The target is a HEPN domain-containing protein from Gammaproteobacteria.

Target sequence: MGSNENLENLLRSGGLKAEPPDRKECEGLMRSAMDRLKDAQTASLSFASRFDLAYNAAHGLALTALRLSGFRSDKRYLVFQCLVHTADVSKVQVRLFALCHERRNLAEYEGYMDEDEALLAQLLESAAQLLARVQEQMGEL

Starting binder sequence: MTLEEALELLKEKLRSPGYEAGYVFGGVLLIKDPKTGKINAYDEDTFKLLASKVSVDEAVETLIAFMEAN

Structure prediction before any mutation:
Amino acid sequence: MGSNENLENLLRSGGLKAEPPDRKECEGLMRSAMDRLKDAQTASLSFASRFDLAYNAAHGLALTALRLSGFRSDKRYLVFQCLVHTADVSKVQVRLFALCHERRNLAEYEGYMDEDEALLAQLLESAAQLLARVQEQMGEL
Amino acid sequence: MTLEEALELLKEKLRSPGYEAGYVFGGVLLIKDPKTGKINAYDEDTFKLLASKVSVDEAVETLIAFMEAN
């Protein structure tokens, strides 16, 4: 039973849509994520700005991995959950991205975010590891 | 926190209006459609659909049954 069957389960239930990879689109998504990760390290920016940049970089990379696998989804949470199969990301790191997604949603609802620098550091490190994985996948096209 | 308390908190989160939501609990991935408020439940590992377009209460019942079986 391969990881492709798991993604096929989501496709059959409508959680994903099939769409062939588009190299130019994926290169653009990856470059945008790289720029965001660089900007997120700008110490003069607010915590909320750095967190938002890091989070959106992670999401863009996760979306790139999904698109390289031949699928599409507009549900950010599902895009992260697919990473176990699209980029061989550990369940621990997937759960870290899910926690960051929840914190972002809470901040939008409540209008502020606890300034958890340790969580931001973990997000940045995990996003950097994901970037390396996605770059490897791009080279294999 | 007890399992009952955690499940009541999860119900409260799933009933909250107005944002894209997903939660993992007990090996089940719960995805809420913000337009309808209905929940899809999936096996966290296989993405097999366990329940489709169900109420919050039905989603939690599905989750409980899954946890008891696994």

All structures and binding effects described here were computed, and none was measured.

The first trial made the mutation L29S on the binder's second strand, where leucine lay against target Y77 and Q81. Binding was predicted to stay about the same, so the starting design remained the baseline, the best design so far. The serine formed a hydrogen bond with target Q81, which may have made up for the lost nonpolar contact.

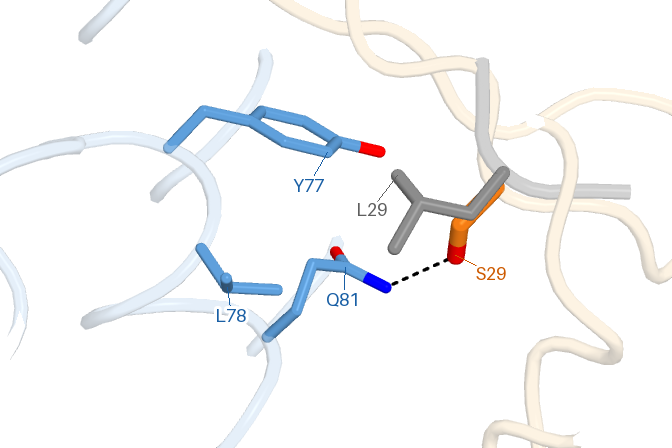
L29S near target Y77, L78 and Q81, with the old side chain in gray, the new one in orange and target residues in blue. Only one of the repeated predictions is pictured each time, with dashes for its possible hydrogen bonds; the discussion ignores those that don't recur across predictions.

The second trial combined G22I+I31K+Y42N+F47Y. On the binder's strands, G22 grazed target Y77, I31 rested on target Y77 and L78, and Y42 met target L10. The binder's loop residue F47 nestled among target N6, L10, Q81, C82 and H85. The combination was predicted to weaken binding greatly and was dropped. The variant could not be placed reliably, leaving its contacts unknown. Adding polar groups at several nonpolar contacts was a plausible cause, though no single mutation could be blamed.

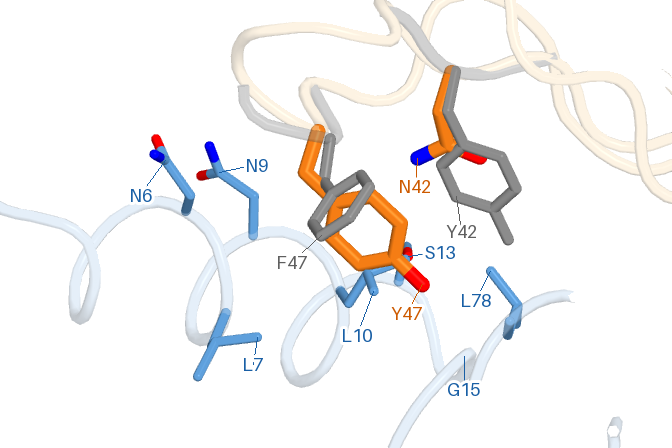
F47Y and Y42N, overlaid on the baseline complex, near target N6, L10, S13 and L78.

Next came K13M+E20D+E44F+F47K. Binder K13 and E44 formed salt bridges with target E102 and R95, respectively, and E44 also touched target K91. Binder E20 lay against target K75 and hydrogen-bonded with target R76 and N105, while F47 occupied its site around target L10 and C82. These mutations were predicted to impair binding severely, and the baseline stood. No dependable model of the complex emerged. Removing charge pairs and putting a charge in place of an aromatic ring could both have contributed.

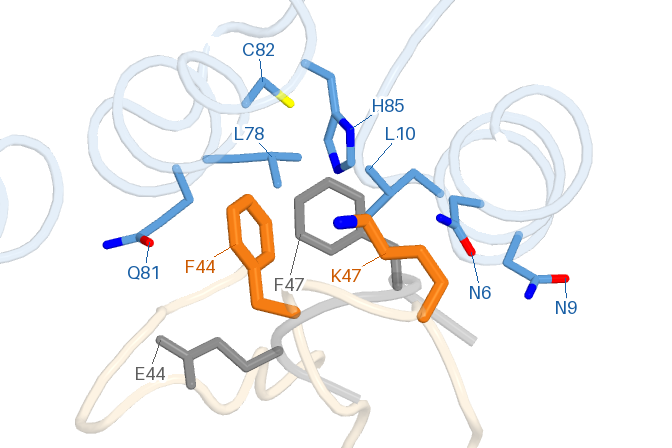
F47K and E44F beside target N6, L10, Q81, C82 and H85.

The fourth trial, Y19Q, replaced a binder loop tyrosine that leaned on target N105. Predicted binding was essentially unchanged, and tyrosine was retained. Glutamine made a hydrogen bond to target E108 instead, apparently exchanging one modest contact for another of similar value.

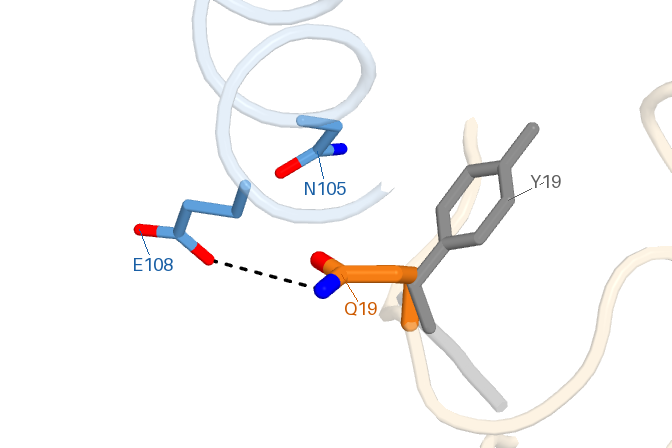
Y19Q with target N105 and E108.

The fifth trial introduced Y23F+I31V+D45N+F47Q. Binder Y23 only brushed target Y77 and E102, whereas D45 formed a salt bridge with target K91 and a backbone hydrogen bond to target H85. Binder I31 and F47 covered the target patches around L78 and L10. The set was predicted to weaken binding and was discarded. Its position on the target was uncertain, but losing a negative charge and shrinking the nonpolar surface offered possible explanations.

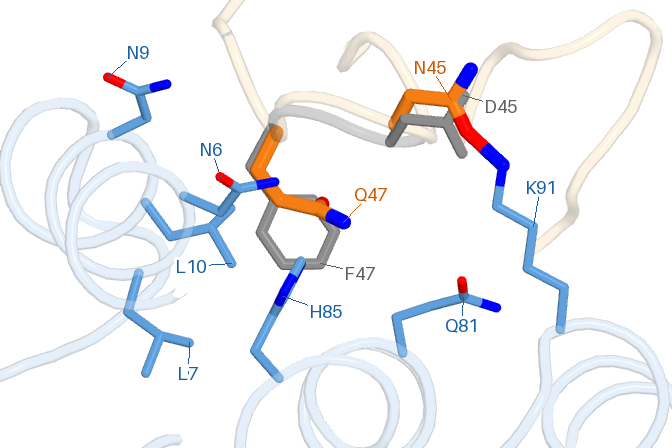
F47Q and D45N near target N6, L10, H85 and K91.

In the sixth trial, K13R+V24I+L29K+F47N altered the binder lysine paired with target E102, the valine whose backbone bonded to target Y77, the leucine on target Y77 and Q81, and the phenylalanine beside target C82 and H85. Together they were predicted to impair binding greatly, and none was kept. The new contacts could not be established. Every impaired variant up to this point had replaced binder F47, which made it a suspect, although other mutations had always accompanied it.

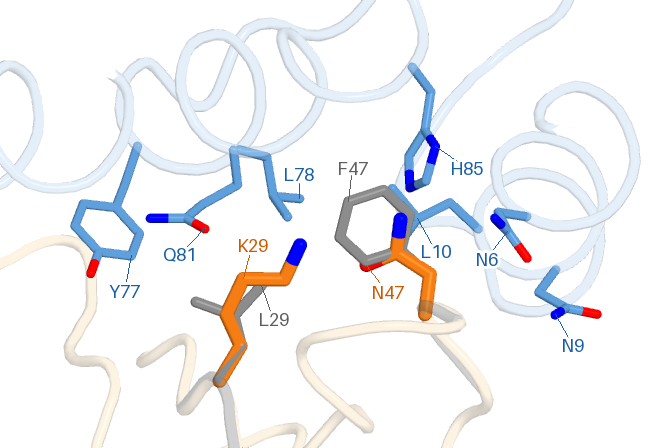
F47N and L29K, overlaid on the baseline complex, with target L10, Y77, Q81 and H85.

The seventh trial made E20P alone. This binder loop glutamate touched target K75, bonded to the backbone of target R76, and used its own backbone to bond to target N105. The mutation was predicted to leave binding much as it was, so the baseline held. Proline kept no lasting contact with the target, while binder Y42 gained a hydrogen bond to target S13. Either that gain compensated, or the glutamate's contacts had contributed little.

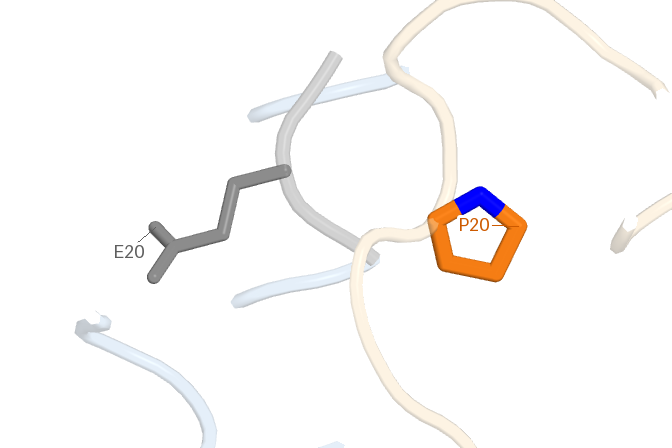
E20P, with the baseline binder overlaid on the new model and no target residue close enough to draw.

With F47G, the eighth trial removed the binder side chain that sat among target N6, L10, Q81, C82 and H85. This mutation alone was predicted to weaken binding drastically and was rejected. The binder no longer had a well-defined placement. The ring probably served as an anchor between the target's helices, and glycine would both vacate that space and loosen the loop.

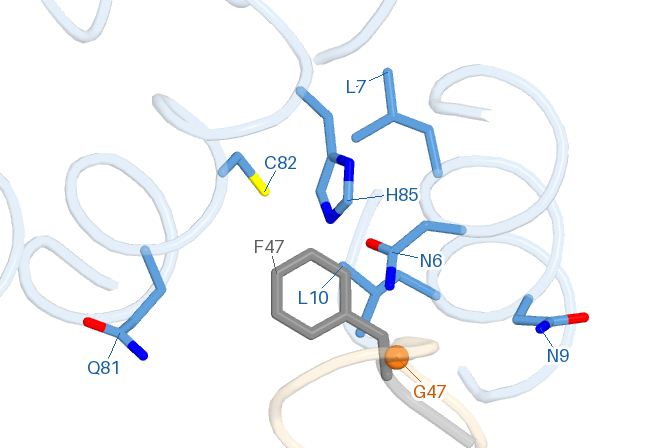
F47G amid target N6, L7, L10, Q81, C82 and H85.

The ninth trial tested K13E+E20L+Y23F+L49K. In the baseline, binder K13 paired with target E102, E20 contacted target K75, R76 and N105, Y23 skimmed target Y77 and E102, and L49 rested on target S13. The mutations were predicted to impair binding and were not carried forward. The model was too uncertain to reveal contacts. Reversing the charge opposite target E102 might have caused repulsion, but that change was not isolated.

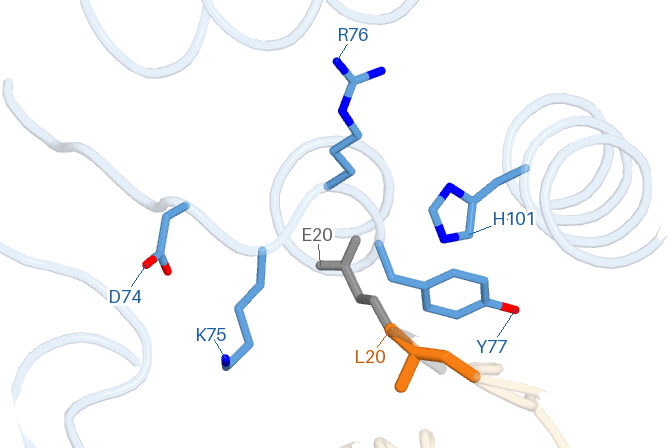
E20L near target K75, R76, Y77 and H101.

The tenth trial, F47Y, added just a hydroxyl to the binder ring lodged by target L10, Q81, C82 and H85. It was predicted to weaken binding, though less severely than glycine had, and phenylalanine stayed. Again, no trustworthy arrangement was found. The site may have lacked either room or a hydrogen-bond partner for the hydroxyl, so an aromatic ring alone did not seem sufficient.

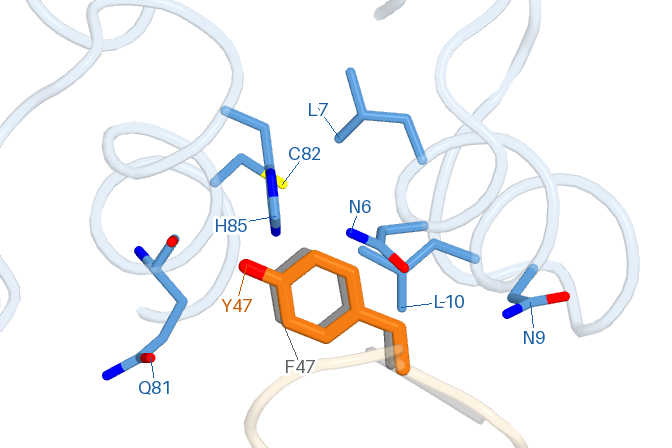
F47Y surrounded by target N6, L10, Q81, C82 and H85.

The eleventh trial made P17T, at a binder loop proline in marginal contact with target Y109. The mutation was predicted to improve binding, and this variant became the baseline. Threonine made no persistent target contact, and binder E20 lost its hydrogen bond to the backbone of target R76. The contacts therefore did not explain the gain, although removing proline's constraint may have let the loop settle differently.

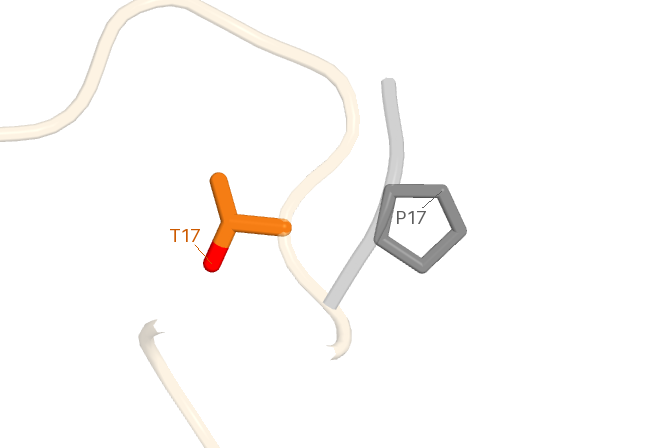
P17T, with the earlier binder overlaid on the new model and no target residue near enough to draw.

The twelfth trial added S16R+E20D+A21S+V24T. Binder S16 and A21 had no stable target partners, E20 retained its backbone bond to target N105, and V24 now only grazed target Y77, Q81 and R95. The group was predicted to strengthen binding, and all four mutations joined the baseline.

Binder R16 lay against target Y109, D20 preserved the backbone bond to target N105, and S21 lightly touched that same residue. Binder T24 made a backbone hydrogen bond to target Y77 and side-chain hydrogen bonds to target Y77 and Q81. Elsewhere, binder Y19 shifted from target N105 to E108, Y23 settled on target E102, and I31 reached target K75. Threonine resembles valine in shape but carries a hydroxyl, which plausibly suited its polar neighbors, and arginine offered a longer reach than serine. The credit nevertheless belonged to the group.

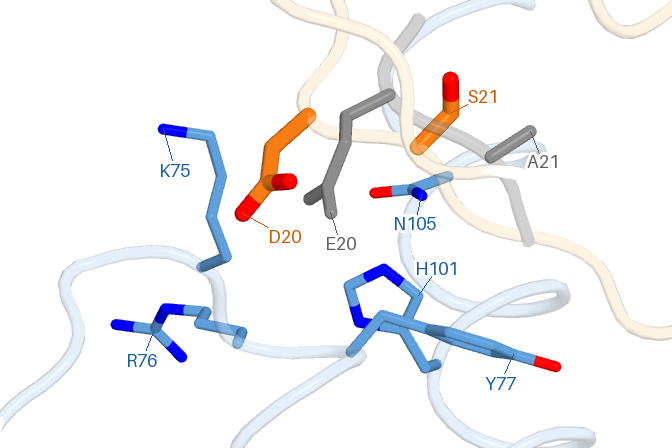
E20D and A21S with target K75, R76, H101 and N105.

The thirteenth trial, R16L+L29A+I31S+L49F, changed binder residues resting on the target: R16 on Y109, L29 on Q81, I31 on K75, Y77 and L78, and L49 on S13. It was predicted to impair binding and was set aside. Binder L16 and F49 kept their predecessors' partners, but A29 and S31 lay against only target Y77. Binder Y23 took over the backbone bond to target Y77 from T24, and the backbone bond of binder D45 moved from target N6 to H85. Shortening two strand side chains may have left the target helix around L78 poorly covered.

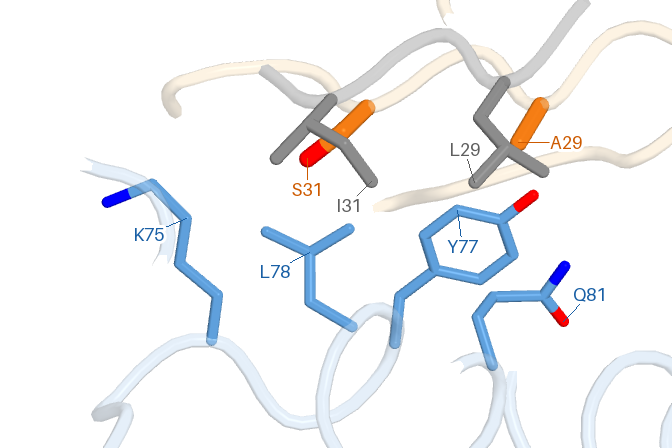
I31S and L29A facing target K75, Y77, L78 and Q81.

In the fourteenth trial, L29I changed the branching of the binder side chain lying on target Q81. This was predicted to strengthen binding, and it entered the baseline. Isoleucine contacted both target Y77 and Q81, while binder K48 gained contact with target N9 and binder Y19 left target E108. Isoleucine branches near the backbone and suits strands, so it may have fitted this surface better. Since serine had been neutral here in the starting design, shape seemed a likelier explanation than hydrophobicity alone.

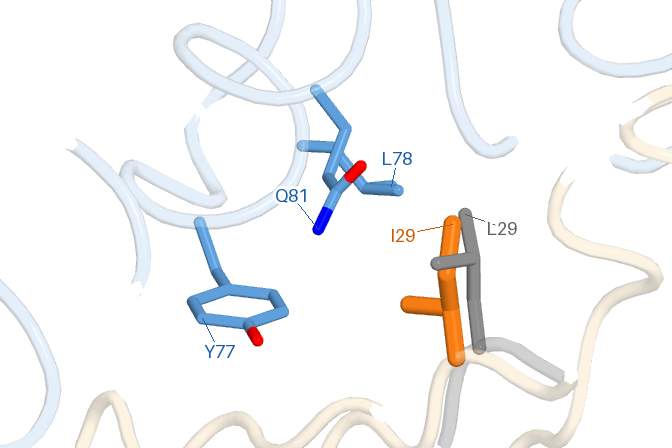
L29I beside target Y77, L78 and Q81.

The fifteenth trial made D45Q, where the binder's aspartate had a backbone hydrogen bond to target N6 and a salt bridge with target K91. Little change in binding was predicted, and aspartate remained. Glutamine kept the backbone bond and hydrogen-bonded to target K91, suggesting that a neutral polar partner could stand in for a charged one.

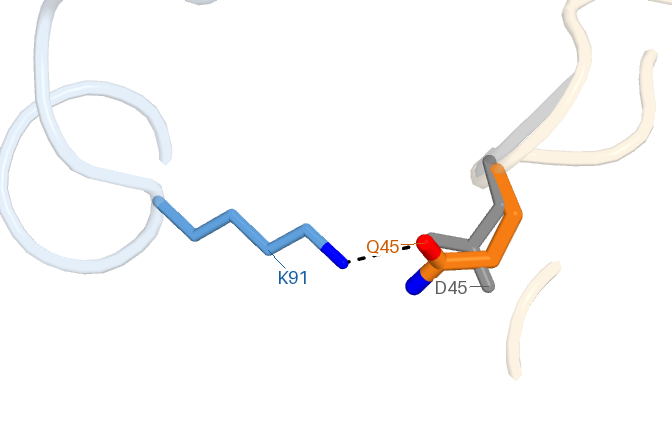
D45Q with target K91.

The sixteenth trial combined Y19F+Y23I+I31M+Y42W. Binder Y19 brushed target N105, Y23 leaned on target E102, I31 spanned target K75, Y77 and L78, and Y42 touched target L10. The changes were predicted to weaken binding, leaving the baseline in place. Binder M31 and W42 preserved the old contacts, and W42 added a hydrogen bond to target S13. However, binder F19 had no lasting partner, I23 merely skimmed target Y77, and D20 lost contacts with target R76 and H101. Those losses may have outweighed the gains, which included a salt bridge from binder K13 to target E102.

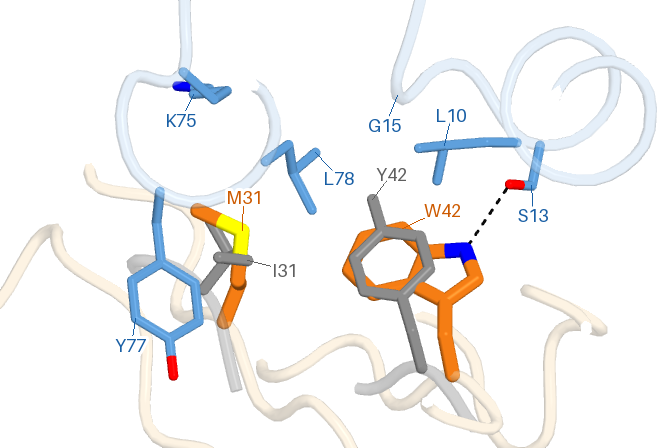
I31M and Y42W near target L10, S13, K75, Y77 and L78.

The seventeenth trial tested Y23R+I29Y+E44D+L49K. Beforehand, binder Y23 contacted target E102, I29 lay on target Y77 and Q81, E44 grazed target Q81, and L49 met target S13. This set was predicted to impair binding severely and was dropped. No reliable complex was obtained, even with binder F47 intact. Tyrosine might have crowded binder position 29, and L49K had now appeared in two impaired variants, but neither was tested alone.

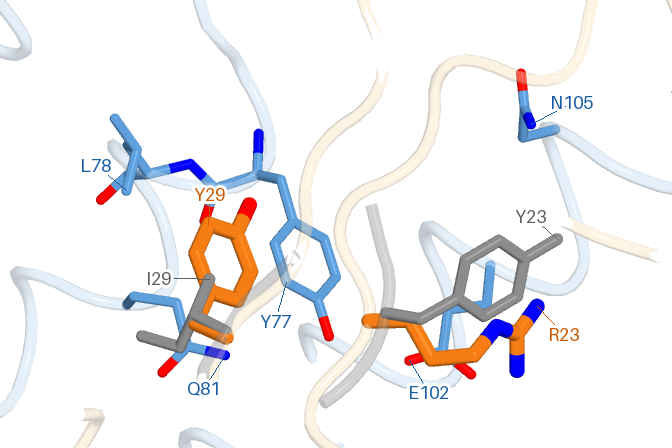
I29Y and Y23R, overlaid on the baseline complex, with target Y77, Q81, E102 and N105.

The eighteenth trial, D45E, lengthened the acidic binder residue that paired with target K91 and bonded through its backbone to target N6. Binding was predicted to be about the same, and the mutation was not adopted. Glutamate kept both interactions, probably because the flexible lysine could accommodate the extra length.

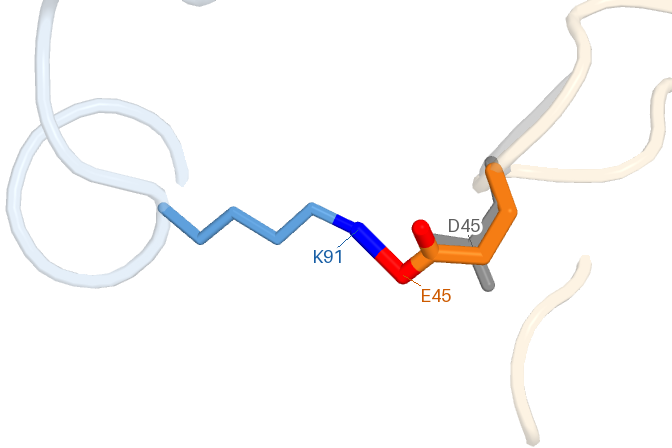
D45E with target K91.

The best design overall came from the fourteenth trial and carried S16R+P17T+E20D+A21S+V24T+L29I. Together, these mutations were predicted to improve binding greatly over the start, and the interface was modelled with confidence.

Final binder sequence: MTLEEALELLKEKLRRTGYDSGYTFGGVILIKDPKTGKINAYDEDTFKLLASKVSVDEAVETLIAFMEAN

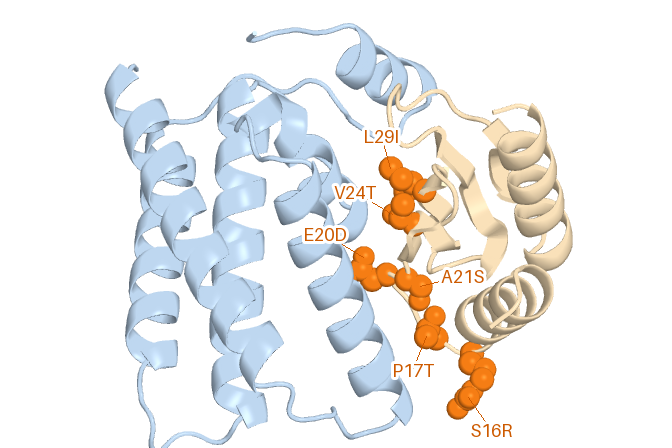
The final complex, with the target in pale blue, the binder in pale orange and side chains that differ from the start as orange spheres.

The predictions most clearly favored phenylalanine at binder position 47, set among target N6, L7, L10, Q81, C82 and H85. Around it, binder Y42 and L49 covered target L10 and S13, while binder T46 and K48 engaged target N9. Binder position 45 accepted aspartate, glutamate or glutamine opposite target K91.

Against target K75, Y77, L78 and Q81, the favored binder strands carried compact, branched side chains: isoleucine at 29 and 31, and a hydrogen-bonding threonine at 24. Threonine was preferred to proline at binder position 17 and touched target L106 in the final model. Nearby, binder R16 lay on target Y109, Y23 lay on target E102, and D20 contacted target R76 and H101 and formed a salt bridge with target R104. Support for binder R16, D20 and T24 came only as part of a group.

The predictions argued against replacing binder F47, even with tyrosine. More tentatively, because the evidence came from combined mutations, they disfavored shrinking binder positions 29 and 31 together, placing a bulky ring at 29, or introducing lysine at 29, 31 or 49.